Designing an antibody against ribosomal protein uS17c

A tyrosine on a beta strand, in a stretch of sequence rich in arginine and lysine, was the landmark of this site on uS17c, a small ribosomal subunit protein from flowering plants. The binder was an antibody Fv with a heavy chain (HC) and a light chain (LC). All structures and binding effects described here were predicted by computation, and none was measured.

Target sequence: MKPVIGMVVSNKMQKSVVVAVDHLFHHKLYNRYVKRTSKFMAHDENNECNIGDRVRLDPSRPLSKRKHWVVAEILKKARIYVPPSAKSSESSTNA

Starting design: VH: EVQLVESGAEVVKPGASVKMSCKASGYTFTSYFMHWIKQTPGQGLEWIGAIYPYNGFTSYTQKFKVKATLTSDKSSSTAYMQLSSLTSEDSAVYFCARTELTPPFGLDYWGQGTSVTVSS VL: DIVMTQSPASLTVSLGQRATISCRASKSFGESNSEYLHWYQQRPGQPPKLLIYLADLLESGVPARFNGSGSGTDFTLNIHPVEEEDAATYYCQHYDNMRLTFGSGTKLEIK

Structure prediction before any mutation:
């Protein structure tokens, strides 16, 4: 297994985070590669990850039934959380 | 050490075809997309298309769907691009470069480029 | 289809000063896709080299004087302090749905 890059989407558990990881999936019937997002549980020994952090995950031995990944590096800390003020056009580029 | 080594320069006549190669080493050839990029003098980079050697999947920019044909040979870890019906507009440097199937999807290793000159 | 526009097309910067290069996408990439923007450096006579990935992360071996930033449709590459070896053409590149789109390129010259 190879290291993967993803974004932290949950950090509510002690020493564990949920990381969303994009990958290309072959849609064989249509012969296309499409982006899919999978969620992986990863170990965060020091509870350092916040939601929105971009992280590298290294594969590891099963630490629990679902935890086969370790947060190896926080590549980028999330931007400063600002409570939405709330109508800022900068809060999303998805419009 | 990852390397992509492209075939040598080509001087060809209009209307001919040329087939260039990109030999990969230092990684699992079938685990990465191989891309081809055109660079003309004074112009930027143009993405031609990609091949996934694992299953032979190809994807092309519309402009190049007729011009270019991408193939690969797993046993020699070599990707190929054939350009057909050459005109002076095809005179360029052609690069191969790879990406993973997972983020960051960057072109992390490039070949040295194959120069194609179409002259009469 | 996305168009990636770089500005300026060329610039000349004094040694030790700051170079600023902009890259603008013709439309938003969506919530998570804005990060699939990369910067490449191409020195004369060489292939392009990956410089910055995911908008702001330095590729291994790239000096810290290179700095990427931006999100959404607007991205910036800063070089400070500029050194002689930085004379090159710089390209942004976006990845979406198996499509790679390069910016128009910015030639940096050192005076």
């Amino acid at each position: 297994m190879k290291p993967v890059i993803g974004m932290v989407v949950s950090n509510k558990m002690q020493k564990s985070v949920v990381v969303a990881v994009d990958h290309l999936f072959h849609h064989k019937l249509y012969n296309r590669y499409v982006k899919r997002t999978s969620k992986f549980m990863a170990h965060d020994e020091n509870n350092e990850c916040n939601i929105g952090d971009r992280v590298r995950l290294d594969p590891s031995r099963p630490l629990s039934k679902r935890k086969h990944w370790v947060v190896a590096e926080i590549l980028k800390k999330a931007r400063i959380y600002v409570p939405p003020s709330a109508k800022s056009s900068e809060s999303s580029t998805n419009a | 050490e990852v390397q992509l080594v492209e075939s040598g320069a080509e001087v060809v006549k209009p209307g001919a075809s040329v087939k260039m190669s990109c030999k990969a080493s230092g990684y699992t050839f079938t685990s990465y997309f191989m891309h081809w990029i055109k660079q003309t003098p004074g112009q930027g980079l143009e993405w031609i298309g990609a091949i996934y050697p694992y299953n032979g999947f190809t994807s092309y920019t519309q402009k190049f769907k007729v011009k270019a044909t991408l193939t690969s040979d797993k046993s020699s870890s070599t990707a190929y691009m054939q350009l057909s019906s050459l005109t002076s507009e095809d005179s360029a440097v052609y690069f191969c470069a790879r990406t993973e199937l997972t983020p960051p999807f960057g072109l992390d290793y490039w070949g040295q480029g194959t120069s194609v000159t179409v002259s009469s | 289809d996305i168009v990636m526009t770089q500005s300026p097309a060329s610039l000349t910067v004094s040694l030790g000063q700051r170079a600023t290069i902009s890259c603008r996408a013709s439309k938003s990439f969506g919530e998570s896709n804005s990060e699939y923007l990369h910067w490449y450096q191409q020195r004369p006579g060489q292939p392009p080299k990956l410089l910055i990935y995911l908008a702001d992360l330095l590729e291994s071996g790239v000096p810290a004087r290179f700095n990427g930033s931006g999100s959404g449709t607007d991205f910036t590459l800063n070089i400070h302090p500029v050194e002689e070896e930085d004379a090159a053409t710089y390209y942004c590149q976006h990845y979406d749905n198996m499509r790679l789109t390069f910016g128009s390129g910015t030639k940096l010259e050192i005076k």

Numbering ran sequentially along each chain, without an antibody numbering scheme. Binder residues carry HC or LC below, and residues without either label belong to the target.

In the starting model, the target's Tyr33 touched HC Phe33, HC Tyr52, HC Phe57 and LC Met98, and formed a hydrogen bond with HC Asn55. The third heavy-chain loop, CDR-H3, lay against Asp22 and Leu24, while the light chain reached Arg54, Leu75 and Lys76. Each variant was built on the current lead, initially the starting design, and compared with it.

Mutating HC tyrosine 52 to tryptophan together with LC serine 28 to tyrosine was predicted to weaken binding greatly. HC Tyr52 had rested against Tyr33, whereas LC Ser28 had made no stable contact. The variant could not be placed reliably on the target. Crowding by the larger tryptophan was plausible, but either mutation could have been responsible.

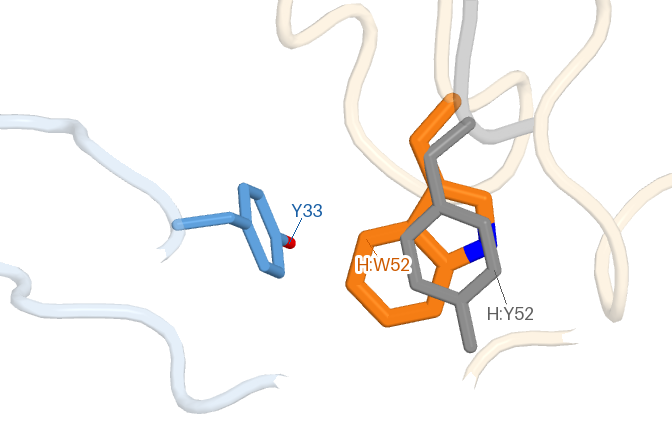
HC tyrosine 52 to tryptophan beside the target's Tyr33, with the old side chain gray, the new one orange and target residues blue. The close-ups each come from a single predicted structure, whose polar contacts are dashed; the description keeps to bonds found in a majority of the models.

With LC methionine 98 to glutamate, predicted affinity was higher. The methionine in CDR-L3 had touched Tyr33, and the glutamate instead formed a salt bridge with Arg32. Elsewhere, HC Glu100 paired with Lys2, HC Leu101 reached Tyr33 and LC Tyr95 met Leu24. A negative charge apparently suited this basic stretch better than a neutral side chain, and the variant became the current lead.

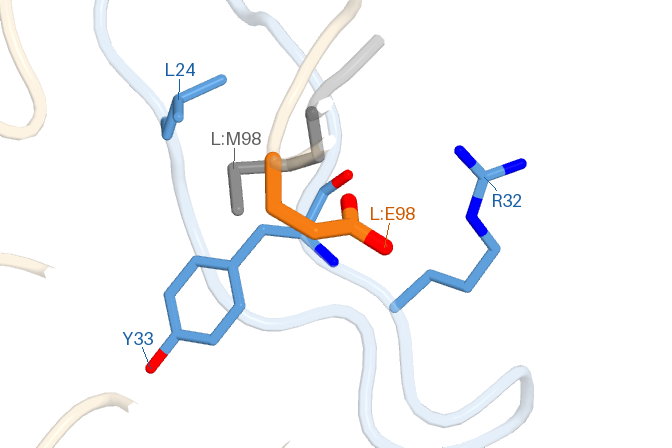
LC methionine 98 to glutamate, with the target's Leu24, Arg32 and Tyr33.

LC asparagine 33 to phenylalanine left predicted binding essentially unchanged. The asparagine in CDR-L1 had only grazed Lys35, while the ring settled against Met7 and Val9. LC Arg99 gained contact with Arg32, but the salt bridge from LC Glu35 to Arg54 disappeared. The gains and the loss may have cancelled, and the mutation was not kept.

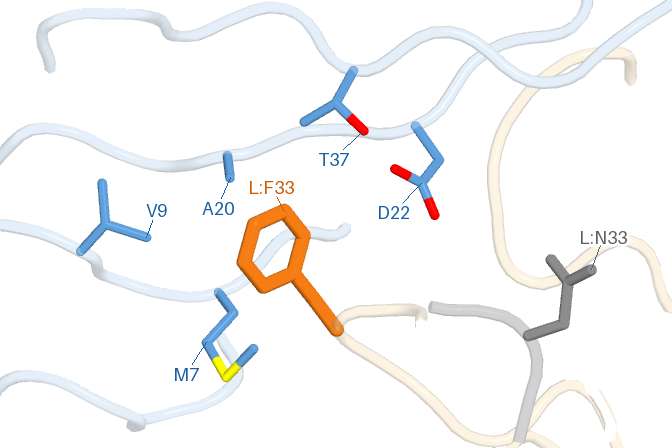
LC asparagine 33 to phenylalanine near the target's Met7, Val9 and Asp22, with the old binder laid onto the new pose.

The variant carrying HC phenylalanine 33 to leucine ranked lower. Leucine in this CDR-H1 position still touched Tyr33, but HC Asn55 lost its hydrogen bond to that tyrosine, and HC Leu101 and LC Asn97 lost contact with it. New contacts with His26, Ile5 and Arg32 did not compensate. The flat phenyl ring probably helped hold Tyr33 where its other partners could reach it.

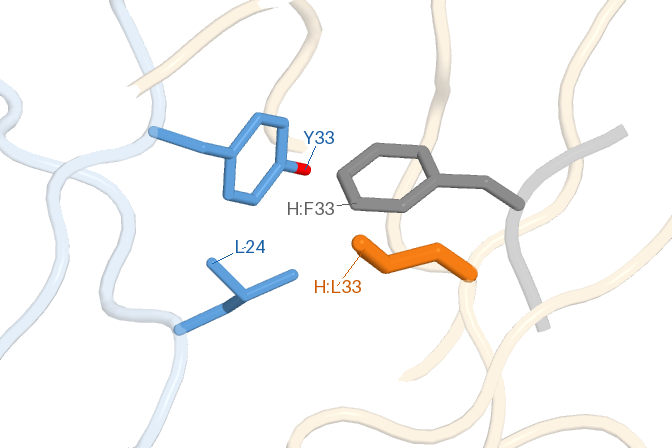
HC phenylalanine 33 to leucine, with the target's Leu24 and Tyr33.

Combining HC proline 103 to threonine with LC leucine 57 to arginine sharply reduced predicted binding. The proline had lain against Asp22 and the leucine against Leu75 and Lys76, but the variant had no dependable pose. An arginine near Lys76 and Arg54 might have been repelled, and threonine might have loosened CDR-H3. The two effects could not be separated.

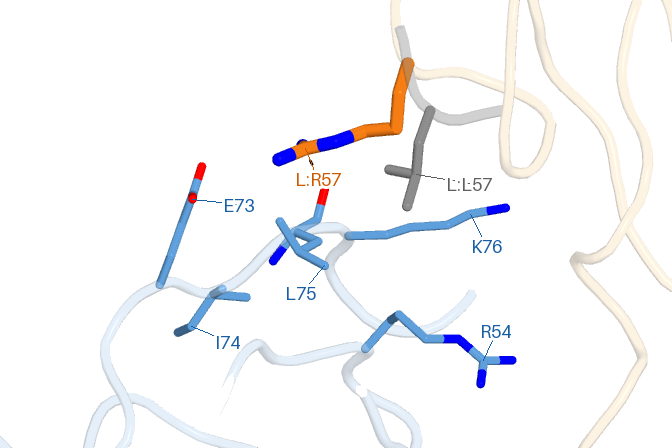
LC leucine 57 to arginine, with the target's Arg54, Leu75 and Lys76.

After LC leucine 54 to proline, predicted affinity was far lower. The leucine in CDR-L2 had only brushed Ile5 and Arg54, and the proline made no lasting contact. So small a loss did not explain the result. Proline restricts the backbone and lacks an amide hydrogen, so it may have distorted the loop that presented LC Asp56 and LC Leu57.

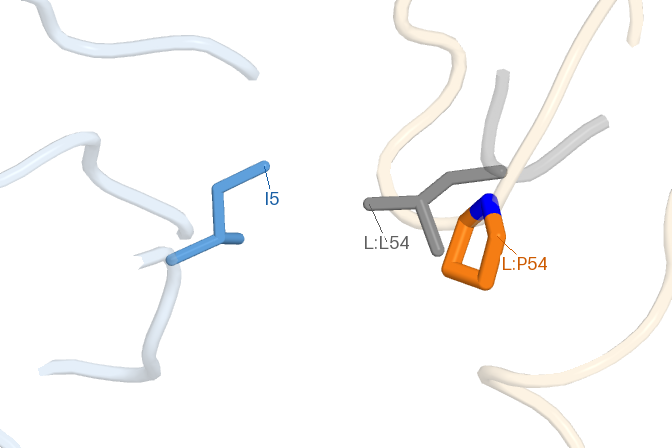
LC leucine 54 to proline, near the target's Ile5.

HC tyrosine 52 to glutamate ranked far lower. The CDR-H2 ring that had pressed against Tyr33 was gone, and no reliable pose emerged. Although the target was basic, this position faced an aromatic side chain, where a carboxylate probably offered poor packing and was costly to bury.

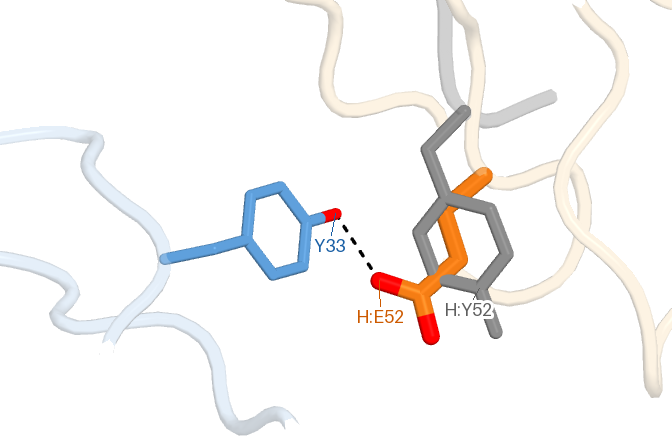
HC tyrosine 52 to glutamate, beside the target's Tyr33.

Pairing HC phenylalanine 33 to tryptophan with HC asparagine 55 to serine was predicted to weaken binding severely. Both original residues had engaged Tyr33, one by packing and one by hydrogen bonding, and the new complex could not be modelled with confidence. Tryptophan may have been too bulky or serine too short, but neither was tested alone.

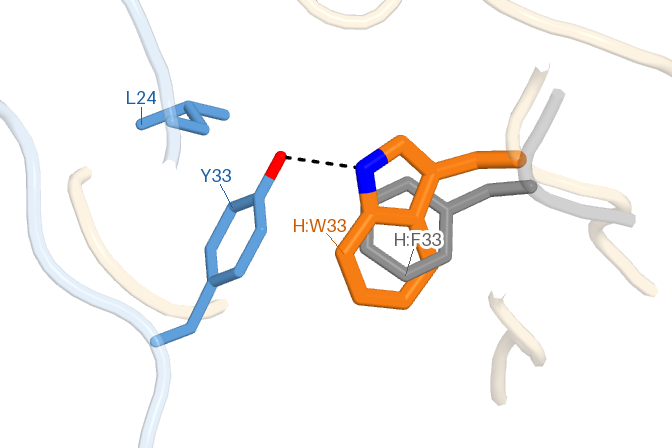
HC phenylalanine 33 to tryptophan, with the target's Leu24 and Tyr33.

For LC asparagine 33 to lysine, predicted affinity stayed about the same. The lysine lay against Lys35, which the asparagine had scarcely reached, and LC Glu98 added packing against Arg32. Any benefit from the longer side chain may have been offset by bringing like charges together. The current lead was retained.

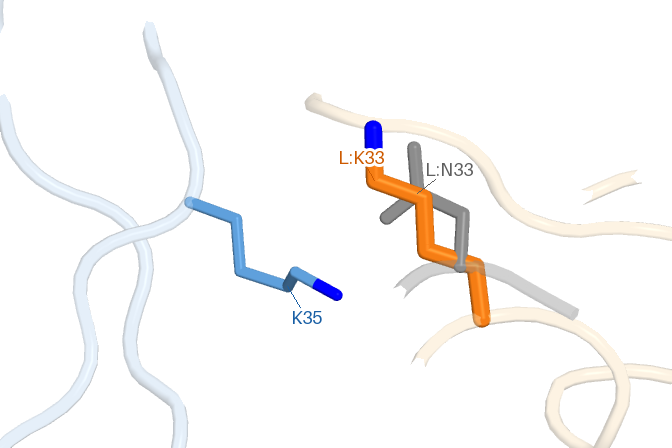
LC asparagine 33 to lysine, beside the target's Lys35.

LC tyrosine 95 to phenylalanine with LC asparagine 97 to aspartate improved predicted binding. LC Phe95 touched Leu24 just as the tyrosine had. LC Asp97 kept the asparagine's contact with Val34 and its hydrogen bond to the Lys35 backbone, gave up packing on Tyr33, and added salt bridges with Arg32 and Lys35. HC Thr102 lost His23, and LC Glu35 lost its pairing with Arg54. The added charge was a plausible explanation, though it was not isolated. Both mutations entered the current lead.

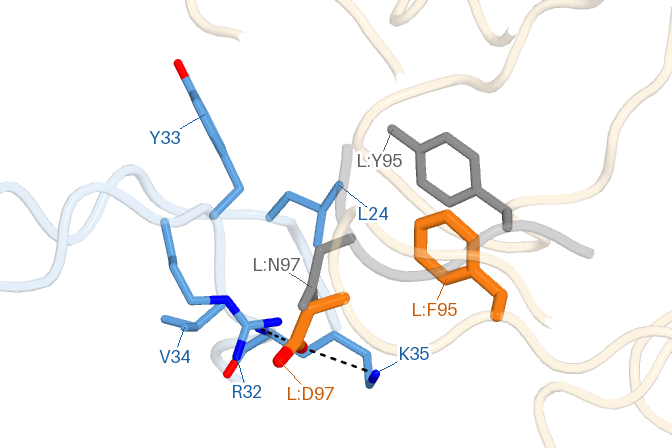
LC asparagine 97 to aspartate and LC tyrosine 95 to phenylalanine, with the target's Leu24, Arg32, Val34 and Lys35.

HC proline 103 to methionine, made alongside LC asparagine 33 to phenylalanine, was predicted to strengthen binding. The proline had touched only Asp22. The methionine also reached Ile5 and Val21 and formed a backbone-to-backbone hydrogen bond with Asp22, a bond in which proline could not have been the donor. LC Phe33 extended the asparagine's contact with Met7 across Ala20, Val21, Asp22 and Thr37. LC Tyr53 gained Ile5 and LC Leu57 gained Arg54, while LC Glu31 lost a salt bridge with Lys35.

The two side chains appeared to cover a largely nonpolar patch together. The phenylalanine alone had been neutral in an earlier lead, but that different background left the credit unresolved. Both mutations were carried forward.

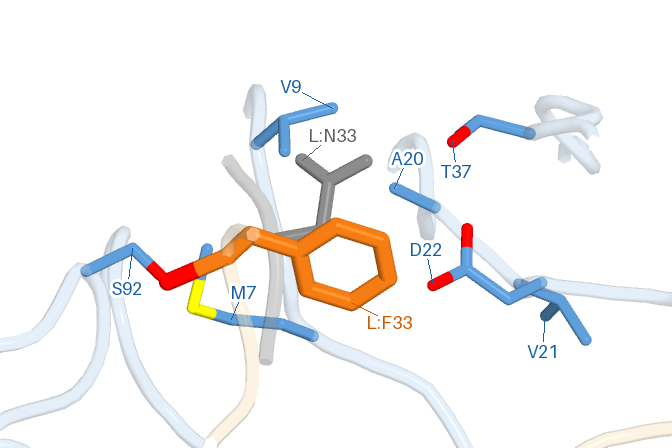
LC asparagine 33 to phenylalanine, with the target's Met7, Ala20, Val21, Asp22 and Thr37.

Changing HC methionine 103 to proline and LC glutamate 98 to methionine, both starting residues, lowered predicted affinity. HC Pro103 touched only Asp22, without the backbone bond. LC Met98 met Leu24 but lacked the glutamate's salt bridge with Arg32 and its hydrogen bond to the Tyr33 backbone. LC Phe33 also slipped off Val21. The result was consistent with these interactions being useful, without showing which mattered more.

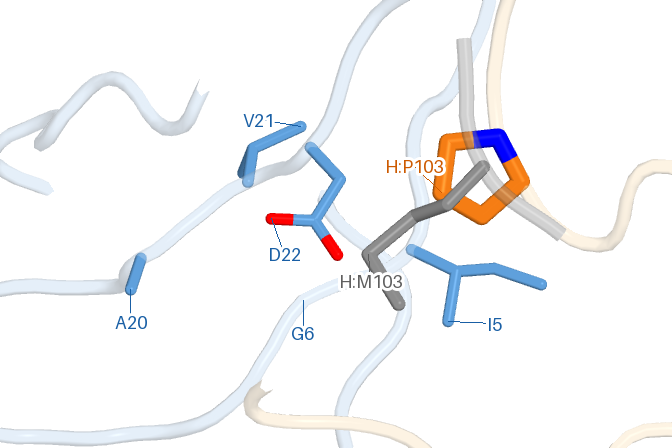
HC methionine 103 to proline, with the target's Ile5, Val21 and Asp22.

Predicted binding was greatly reduced by HC leucine 101 to aspartate. The leucine had packed against Leu24 and Tyr33 and formed a backbone hydrogen bond with Leu24. The aspartate instead paired with Lys2, and HC Thr102 took over the bond to Leu24. HC Met103 lost its backbone bond to Asp22, and HC Phe105 left Asp22 and His23 while gaining Ile5. CDR-H3 seemed to have shifted along the strand, a cost the new salt bridge did not repay.

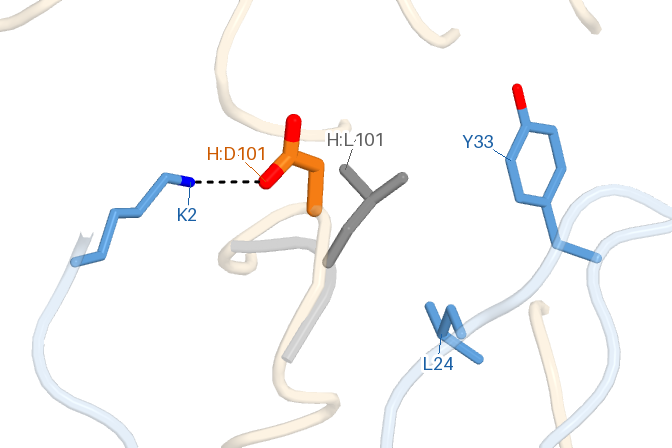
HC leucine 101 to aspartate, with the target's Lys2, Leu24 and Tyr33.

HC tyrosine 52 to phenylalanine ranked about level with the current lead and was not adopted. The ring still lay against Tyr33, although HC Leu101 lost its packing on Leu24 and Tyr33. Taken with the glutamate and tryptophan variants, this suggested that the position needed a ring of about this size and that the hydroxyl was dispensable.

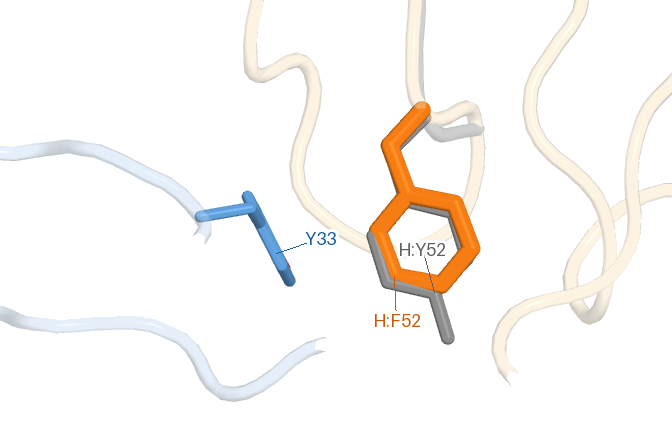
HC tyrosine 52 to phenylalanine, beside the target's Tyr33.

A variant with HC phenylalanine 105 to tyrosine and LC aspartate 56 to lysine had much lower predicted affinity. HC Phe105 had nestled among Asp22, His23, Leu24 and Lys35, and LC Asp56 had formed salt bridges with Arg54 and Lys76. The antibody now adopted a different pose, with HC Tyr105 against Lys2 and the Pro3 backbone, and LC Lys56 paired with Glu73. Either the reversed charge or a hydroxyl in a tight space could have disfavored the original arrangement.

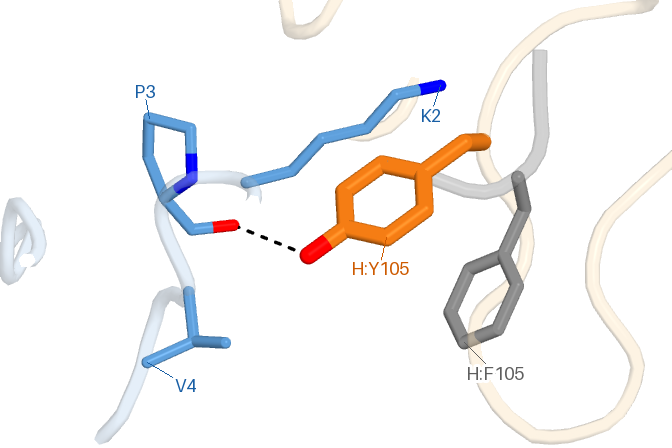
HC phenylalanine 105 to tyrosine near the target's Lys2, Pro3 and Val4, with the old binder laid onto the new pose.

HC leucine 101 to phenylalanine plus LC aspartate 96 to glutamate ranked lower. HC Phe101 kept Tyr33 but lost both the packing and the backbone bond with Leu24, and that bond again passed to HC Thr102. HC Met103 lost Val21 and its backbone bond to Asp22. LC Asp96 had hardly touched Lys35, and the glutamate held no stable contact. The resemblance to the HC Asp101 variant suggested that leucine's shape kept the loop aligned, although the light-chain mutation could also have contributed.

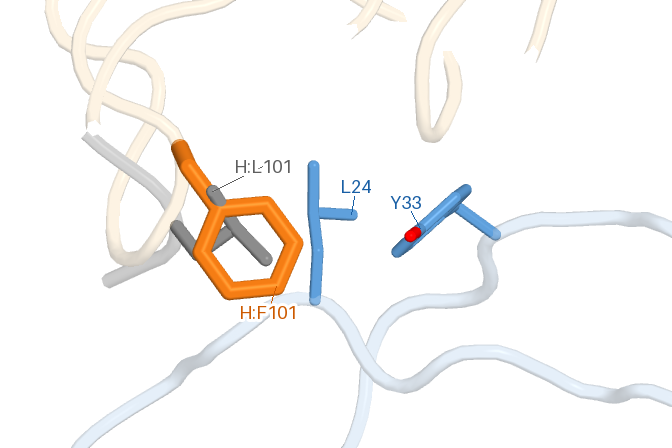
HC leucine 101 to phenylalanine, with the target's Leu24 and Tyr33.

Together, HC phenylalanine 57 to glycine and LC leucine 57 to serine were predicted to weaken binding markedly. The phenylalanine had covered Asn31, Arg32 and Tyr33, and glycine kept none of those contacts. Serine exchanged the leucine's packing on Arg54, Leu75 and Lys76 for a hydrogen bond to Arg54. LC Asp96 gained a salt bridge with Lys35, but LC Glu98 lost its own with Arg32, and HC Leu101 lost its packing. Removing nonpolar surface at both ends of the interface probably loosened it, in unknown shares.

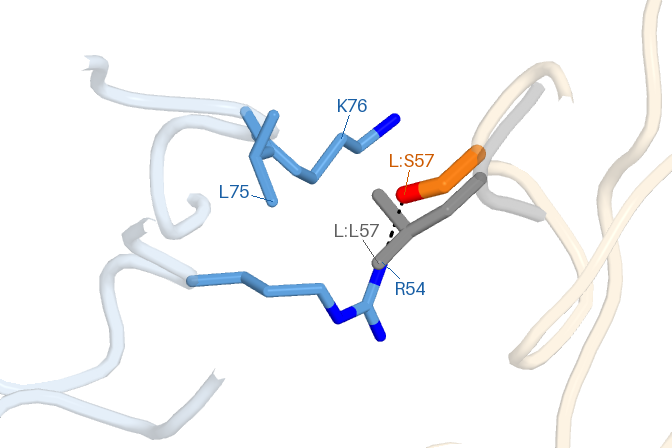
LC leucine 57 to serine, with the target's Arg54, Leu75 and Lys76.

The best design overall therefore carried HC Met103, LC Phe33, LC Phe95, LC Asp97 and LC Glu98. It ranked far higher than the starting design, and its interface was predicted with confidence.

Final design: VH: EVQLVESGAEVVKPGASVKMSCKASGYTFTSYFMHWIKQTPGQGLEWIGAIYPYNGFTSYTQKFKVKATLTSDKSSSTAYMQLSSLTSEDSAVYFCARTELTMPFGLDYWGQGTSVTVSS VL: DIVMTQSPASLTVSLGQRATISCRASKSFGESFSEYLHWYQQRPGQPPKLLIYLADLLESGVPARFNGSGSGTDFTLNIHPVEEEDAATYYCQHFDDERLTFGSGTKLEIK

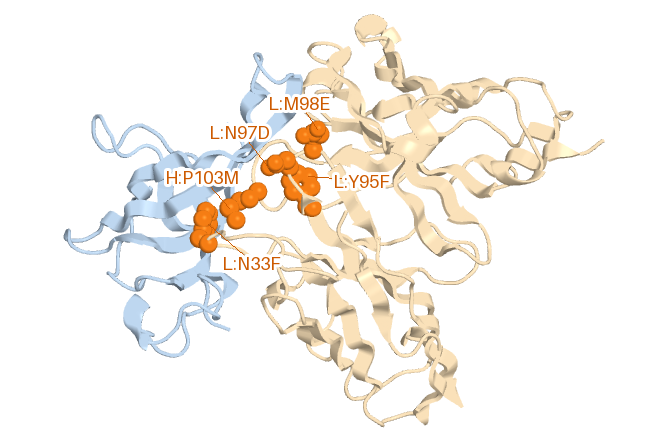
The whole final complex, with the target pale blue, the binder pale orange and side chains that differ from the start as orange spheres.

The predictions favored a binder that enclosed the target's Tyr33 with phenylalanine at HC 33 and HC 57, tyrosine or phenylalanine at HC 52, and a hydrogen bond from HC Asn55. Along Asp22 to Leu24, they favored backbone pairing and nonpolar packing by HC Leu101 and HC Met103, supported by HC Phe105, with LC Phe33 covering the patch around Met7 and Val21. Acidic side chains fitted where they faced basic ones: LC Asp97 and LC Glu98 at Arg32 and Lys35, and LC Asp56 at Arg54 and Lys76, beside the nonpolar LC Leu57.

The predictions argued against charge at the packing positions HC 52 and HC 101, leucine at HC 33 and proline at LC 54. Less certainly, because those mutations came in pairs, they disfavored larger rings around Tyr33, positive charge in CDR-L2, and shrinking HC Phe57 or LC Leu57.